User: What surface does this 83-residue minibinder cover on gluconokinase from Phaffomycetaceae?

Target sequence: MTNTVVVVGGTAGTGKTTIGEEIAKSLDCPFVEGDQLHPQSNVEKMSQGIPLTDDDRWGWLEEVAQEGSKRAETSSISVVTCSALKQVYRDLIQKVANNANVIYVFLYASKEELIKRTNARSGHFMKSTMIESQLDTLELPTGNDNALCIDVENKSVEEIKQLGLEFIKTKV

Starting design: QSSYEIFQELKASGDPAFQRFLKVFRELLAVLERRSAGSDEMVLELIDEEEEARFDRLFLEARRSGDFEEIIRYARELIEKYR

The two are predicted to dock like this:
Amino acid sequence: MTNTVVVVGGTAGTGKTTIGEEIAKSLDCPFVEGDQLHPQSNVEKMSQGIPLTDDDRWGWLEEVAQEGSKRAETSSISVVTCSALKQVYRDLIQKVANNANVIYVFLYASKEELIKRTNARSGHFMKSTMIESQLDTLELPTGNDNALCIDVENKSVEEIKQLGLEFIKTKV
Amino acid sequence: QSSYEIFQELKASGDPAFQRFLKVFRELLAVLERRSAGSDEMVLELIDEEEEARFDRLFLEARRSGDFEEIIRYARELIEKYR
């Protein structure tokens, strides 16, 4: 019997935390905010103003996979948030979580919607450009039986949650 | 017209002064991405509101004057801070 790790993915501004918490609540399972899983070495570097390296991203993704797997041991399923924008990142998560099936509820929206959600009052170009960079990096996991991509534009939290739950049900 | 829309227009125009700024700005974005270790939410919050507002004001001033030296200088200060 294989445990399941549900990764709620997508760029900033798509509502990963809100949707992840709602799904975990409905499943009565552990929820983990992936941004809180930075290895202690990364936390120490950031607090001391020391730059993180490219290898620090891989360590963080490993922590996401390890904690997701660990949390799934008690309830057979866990929910973790992680942007997981590239296929190589998702491949690493599944490789490290080798005792669990990793599935994705992947949230996306248009550039304009994301800018509105994150920058509406400022209109400033700094955060908007960062969002563009995330979208340029983004490789939607289309054509993957273990991923559901949900366009969040004009959908309520409840609608998005139900789509995610229906998908998860088919995979457990 | 928002500063974001002005930024996109200048980027498309090929303006040489803007292109010089754009190179430094891309370096700043790379530094911020590395510092966030790929966390998309952390990278958006790394620059504080005062730094972002100052950057935005300097950009609008550069557009008005055609002189990008002050915003380039500030971008380099941020690069050093977040390096």

Reply: It covers a largely hydrophobic patch around the target's Phe125, Met126 and Met130, and a more polar region that includes Lys16, Asp35 and the loop at Ala12. Structures and outcomes alike are computed, not measured: each change in binding reflects how a structure predictor rates that variant's interface.

User: Each mutation goes into the best binder so far, the incumbent. What does tryptophan in place of Gln8 do?

Reply: Predicted binding is reduced. Gln8, in helix 1, hydrogen bonds to the target's Glu132, whereas tryptophan only rests against it. The binder's Tyr4 also loses contact with target Phe125. Some new packing appears elsewhere, but apparently too little to repay these losses.

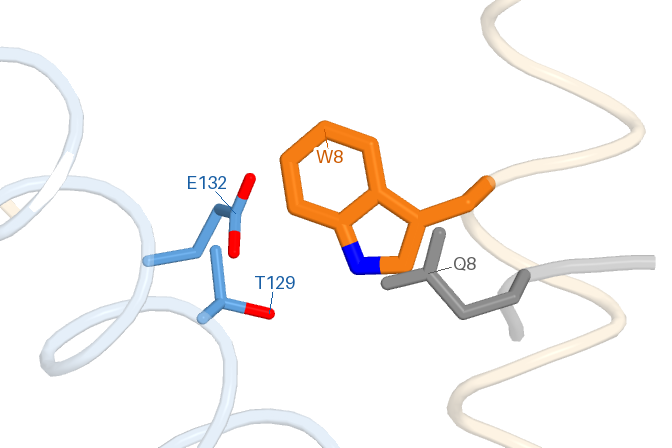
Tryptophan (orange) in place of Gln8 (gray), with target Thr129 and Glu132 in blue. In every panel, a dashed line is a polar contact in that particular model; some don't hold up in repeat predictions, and the text doesn't count them.

User: And tryptophan in place of Phe21?

Reply: That variant is far less likely to bind, by the model. Phe21, in helix 2, is one of several binder aromatics gathered around target Phe125. Tryptophan yields no reliable pose, so it is only an inference that its larger ring crowds the cluster.

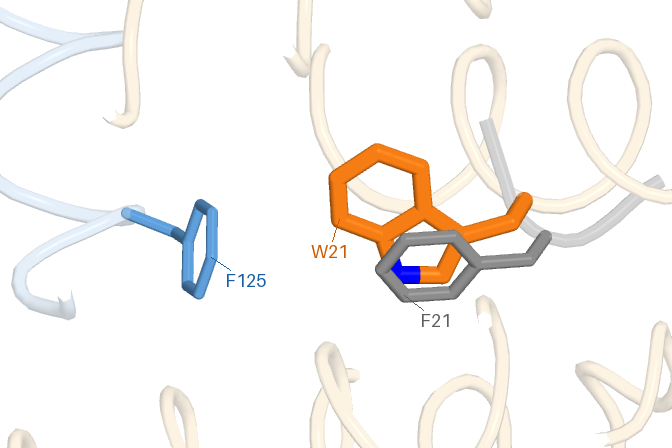
Tryptophan in place of Phe21, beside target Phe125.

User: How about phenylalanine in place of Leu44?

Reply: It underperforms in silico. Leu44, in helix 3, lies against target Ala12, Lys127 and Met130. Phenylalanine keeps these, reaches Thr118 and Ile131, and adds a backbone hydrogen bond to Lys127. The contacts do not explain the decline, and touching more of the target is evidently no guarantee of improvement.

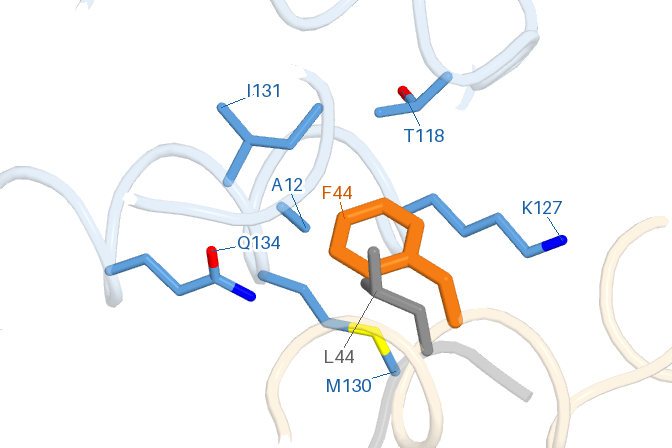
Phenylalanine in place of Leu44, among target Ala12, Thr118, Lys127, Met130 and Ile131.

User: What happens with leucine in place of Gly38?

Reply: The calculation disfavors it. This loop glycine just grazes target Arg57 and Trp60. Leucine meets target His38 and Met46 instead, while the binder's Asp40 stops packing against target Gln134. The loop may need glycine's flexibility to seat its neighbors.

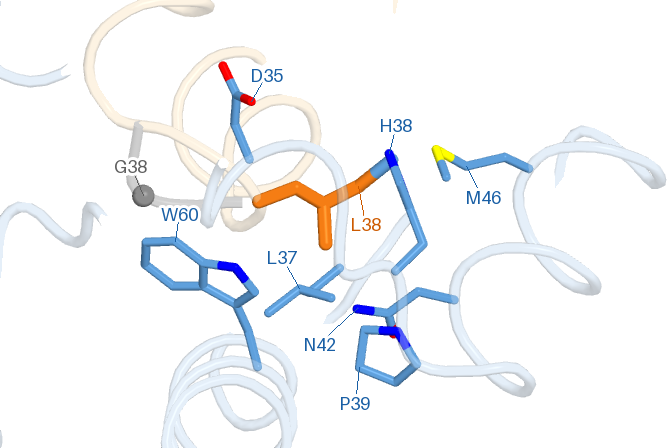
Leucine in place of Gly38, with the old binder overlaid on the new pose, near target His38, Met46 and Trp60.

User: What about tyrosine in place of Asp56?

Reply: Predicted affinity is much lower. Asp56, in helix 4, sits against target His124, and the tyrosine variant cannot be placed with confidence. A short acidic side chain may suit that histidine better than a bulky ring does.

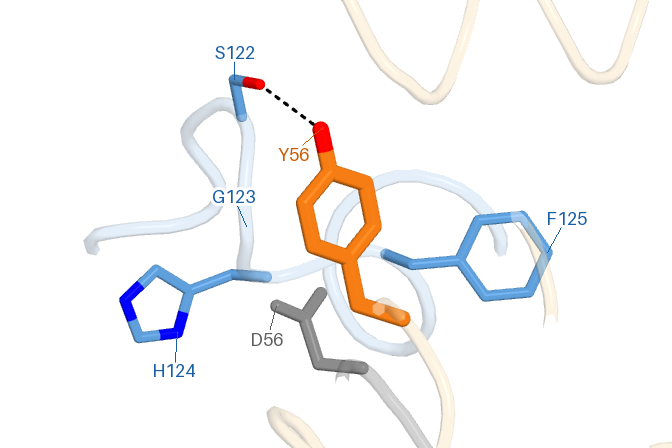
Tyrosine in place of Asp56, by target Ser122, Gly123, His124 and Phe125.

User: And proline in place of Leu44?

Reply: Predicted binding is sharply reduced. Leucine's packing against target Ala12, Lys127 and Met130 gives way to an uncertain pose. Proline lacks a backbone amide hydrogen and has less reach, so it plausibly disturbs helix 3 while leaving that surface uncovered.

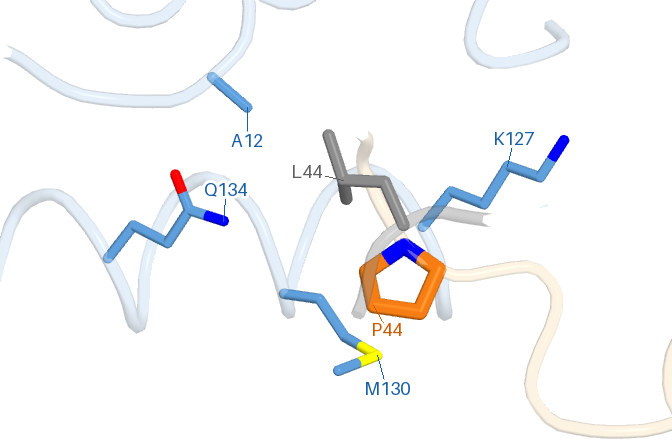
Proline in place of Leu44, with target Ala12, Lys127, Met130 and Gln134.

User: How does leucine in place of Phe7 fare?

Reply: It is strongly disfavored by the calculation. Phe7 meets target Phe125 from helix 1, and no dependable arrangement emerges with leucine. Since both are hydrophobic, the ring's size and flat shape probably matter here.

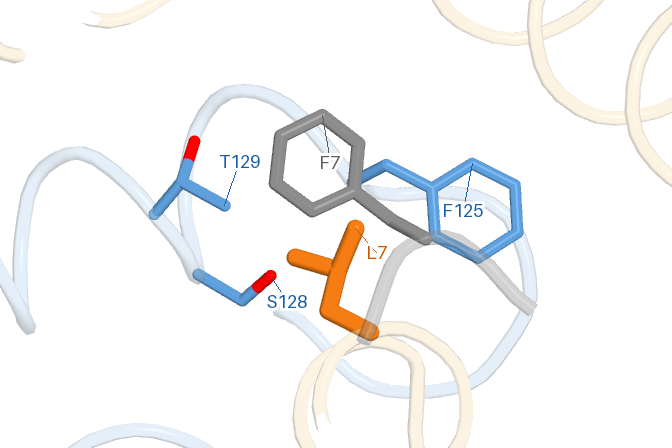
Leucine in place of Phe7, near target Phe125, Ser128 and Thr129.

User: What does tyrosine in place of Arg34 give?

Reply: A variant less likely to bind, by the model. Arg34, in helix 2, leans on target Leu52. A rigid ring may fit there less well than a flexible chain, though the new pose is too doubtful to show it.

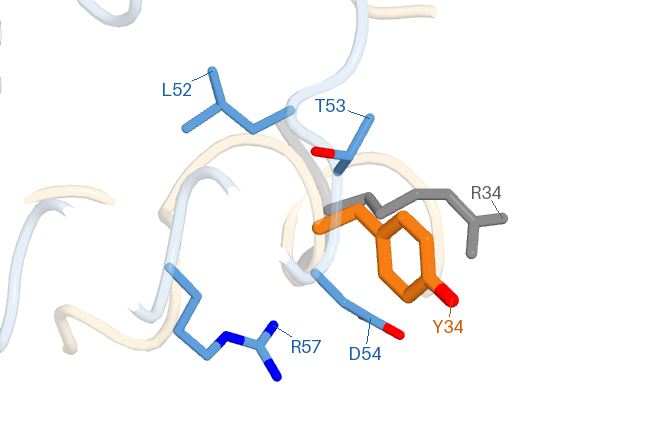
Tyrosine in place of Arg34, with target Leu52, Thr53, Asp54 and Arg57.

User: And phenylalanine in place of Gln8?

Reply: Predicted affinity is lower, and the complex has no trustworthy geometry. Phenylalanine's side chain cannot supply glutamine's hydrogen bond to target Glu132. Together with the tryptophan result, this suggests that the glutamate prefers a polar partner to an aromatic one.

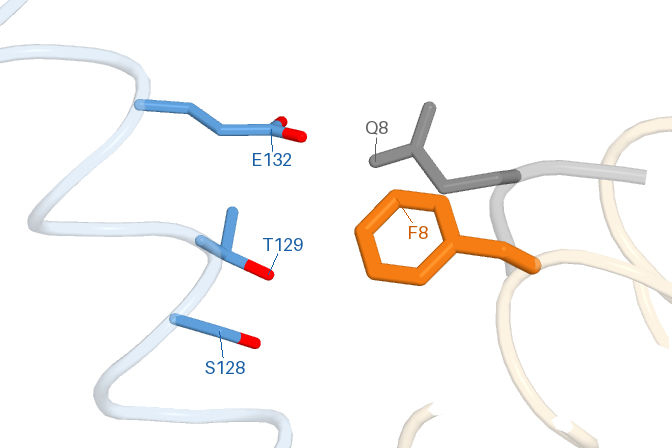
Phenylalanine in place of Gln8, near target Ser128, Thr129 and Glu132.

User: What about methionine in place of Asp56?

Reply: It underperforms badly in silico. No settled pose shows what becomes of the contact with target His124. Flexible methionine and rigid tyrosine both fare poorly, which points to aspartate's small size or charge as the useful feature.

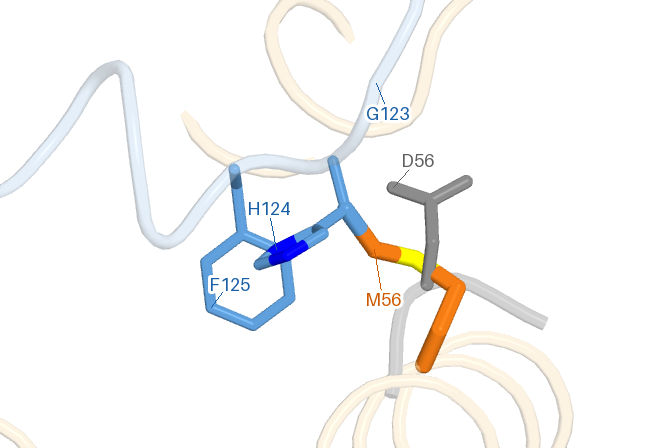
Methionine in place of Asp56, beside target Gly123, His124 and Phe125.

User: What happens with alanine in place of Asp40?

Reply: Predicted binding is greatly improved, and this variant becomes the incumbent. The loop aspartate forms a salt bridge with target Lys16, hydrogen bonds to Ala12's backbone and packs against Ala12, Ser83 and Gln134. Alanine simply nestles against target Thr11 and Ala12, keeping the backbone hydrogen bond to Gln134. Elsewhere, binder Tyr4 and Phe7 reach target Thr129, and binder Lys11 gains a salt bridge with target Glu132. Stripping water from a carboxylate in this tight spot may cost more than its polar bonds return.

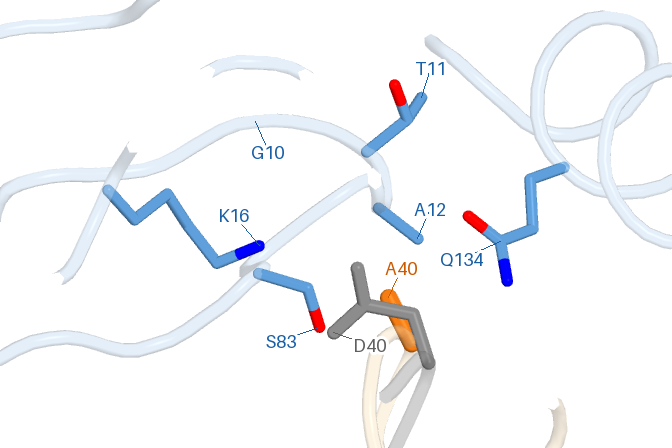
Alanine in place of Asp40, among target Thr11, Ala12, Lys16, Ser83 and Gln134.

User: With Ala40 carried forward, what does histidine in place of Arg35 do?

Reply: It is disfavored by the calculation. In the incumbent, this helix 2 arginine only brushes target Met46 and Leu52, while histidine packs against Met46. That small change offers no clear reason for the result.

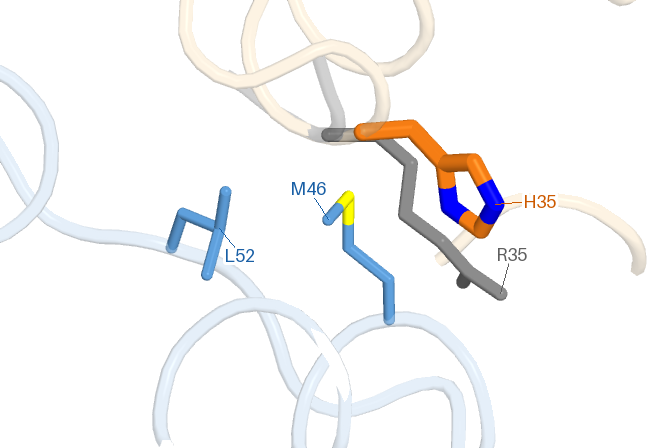
Histidine in place of Arg35, with target Met46 and Leu52.

User: And phenylalanine in place of Ala40?

Reply: By the model, binding is far less likely. Alanine fits against target Thr11 and Ala12, but phenylalanine leaves the binder without a credible placement. Alanine beats both a charged and a large hydrophobic residue here, so space is probably limited.

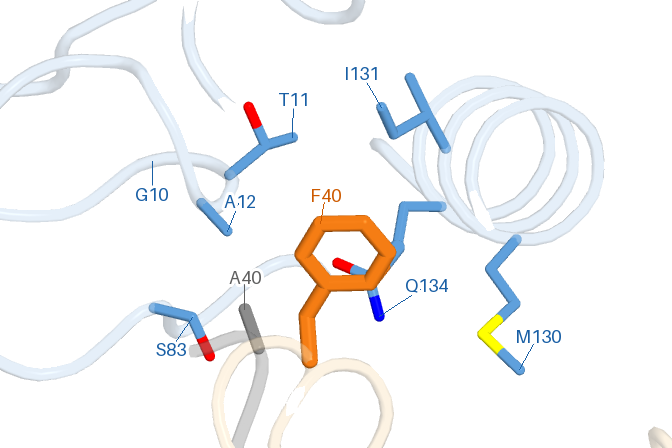
Phenylalanine in place of Ala40, among target Thr11, Ala12, Ser83, Met130 and Gln134.

User: How about tyrosine in place of Phe21?

Reply: Predicted affinity is far lower. Tyrosine hardly reaches target Phe125, against which phenylalanine packs. Binder Ser2, Ser3 and Tyr4 also lose contacts with target Gly123 and Phe125, including hydrogen bonds to their backbone, although binder Glu52 gains target Met126. As with tryptophan, extra bulk and polarity seem to unsettle the aromatic cluster.

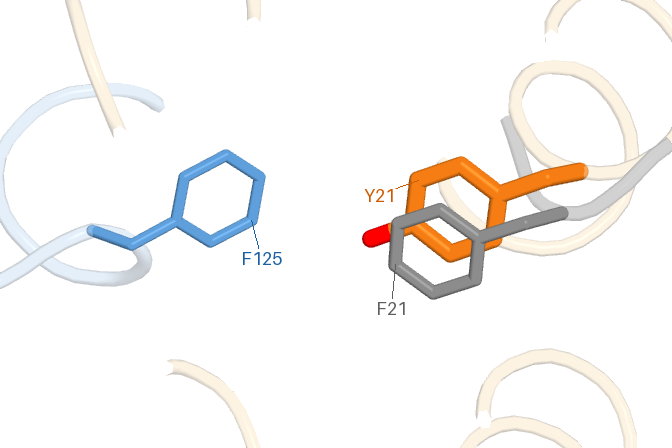
Tyrosine in place of Phe21, next to target Phe125.

User: What does arginine in place of Glu33 do?

Reply: The variant underperforms the incumbent in silico. Glu33, in helix 2, forms a salt bridge with target Arg57. Arginine hydrogen bonds to target Ser133 instead, and binder Leu44 picks up target Lys127. Neither appears to make up for the lost charge pair.

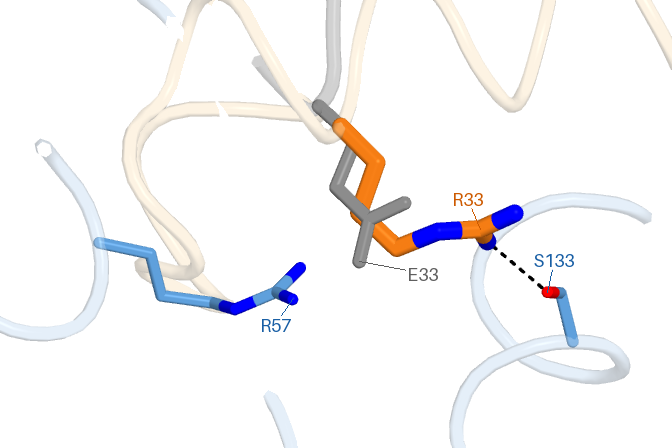
Arginine in place of Glu33, with target Arg57 and Ser133.

User: And arginine in place of Met42?

Reply: Predicted affinity is higher, making this the incumbent. Met42, in helix 3, rests on target Asp35 and His38. Arginine keeps both, extends to Trp60 and hydrogen bonds to the backbone of Asp35 and Leu37. Meanwhile binder Arg34 gains target Asp54, and binder Ala40 loses target Ala12. Arginine likely suits the site because its long stem packs like methionine while its tip donates hydrogen bonds to carbonyls.

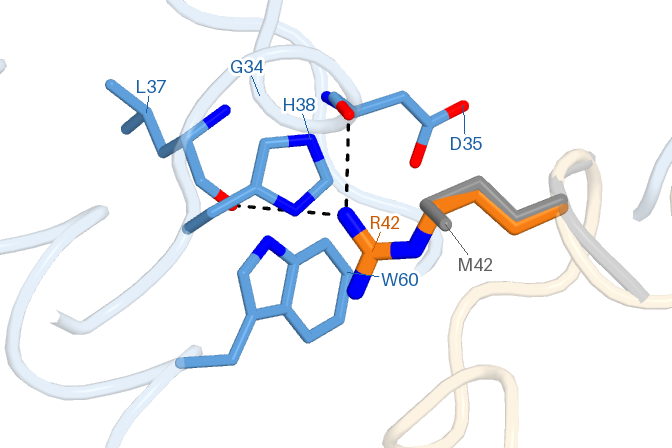
Arginine in place of Met42, among target Asp35, Leu37, His38 and Trp60.

User: With Ala40 and Arg42 both kept, what about glutamate in place of Leu44?

Reply: Predicted binding is greatly reduced. In the incumbent, leucine covers target Ala12, Thr118, Met130 and Ile131, whereas glutamate touches only Lys127. Binder Phe7, Glu33 and Glu41 also lose their respective contacts with target Thr129, Arg57 and Ala12. A charge seems ill suited to this mostly nonpolar surface, and the phenylalanine and proline results suggest that shape matters too.

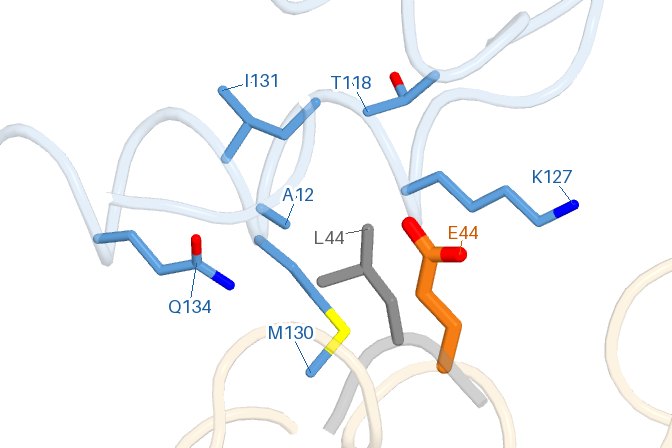
Glutamate in place of Leu44, among target Ala12, Thr118, Lys127, Met130 and Ile131.

User: Which design is best overall?

Reply: The one with alanine in place of Asp40 and arginine in place of Met42. It far outperforms the start in silico, and its interface is predicted with confidence.

Final design: QSSYEIFQELKASGDPAFQRFLKVFRELLAVLERRSAGSAERVLELIDEEEEARFDRLFLEARRSGDFEEIIRYARELIEKYR

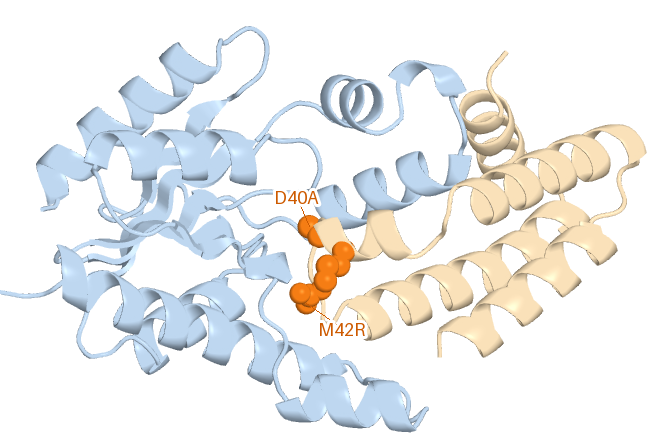
The final complex, with the target pale blue, the binder pale orange and the binder's Ala40 and Arg42 side chains as orange spheres.

User: What does this target want from a binder?

Reply: The predictions favor an aromatic enclosure for target Phe125, built from binder Tyr4, Phe7, Phe21, Phe25, Phe55 and Phe59. Only positions 7 and 21 are varied, and both prefer phenylalanine. Binder position 44 does best with leucine, a medium hydrophobic side chain, against target Met130 and Ile131.

On the polar side, they favor small binder residues at 38 and 40, and at 42 a long side chain that both packs and donates hydrogen bonds. They also favor keeping binder Gln8, Glu33 and Asp56 opposite target Glu132, Arg57 and His124, along with the binder's arginines at 34 and 35.

By the same predictions, the binder should avoid aromatics at 8, a larger or more polar ring at 21, charge reversal at 33, acid or bulk at 40, proline, acid or a ring at 44, and larger uncharged residues at 56. Fit appears to count for more than added contacts, and even a salt bridge can be worth giving up where room is scarce.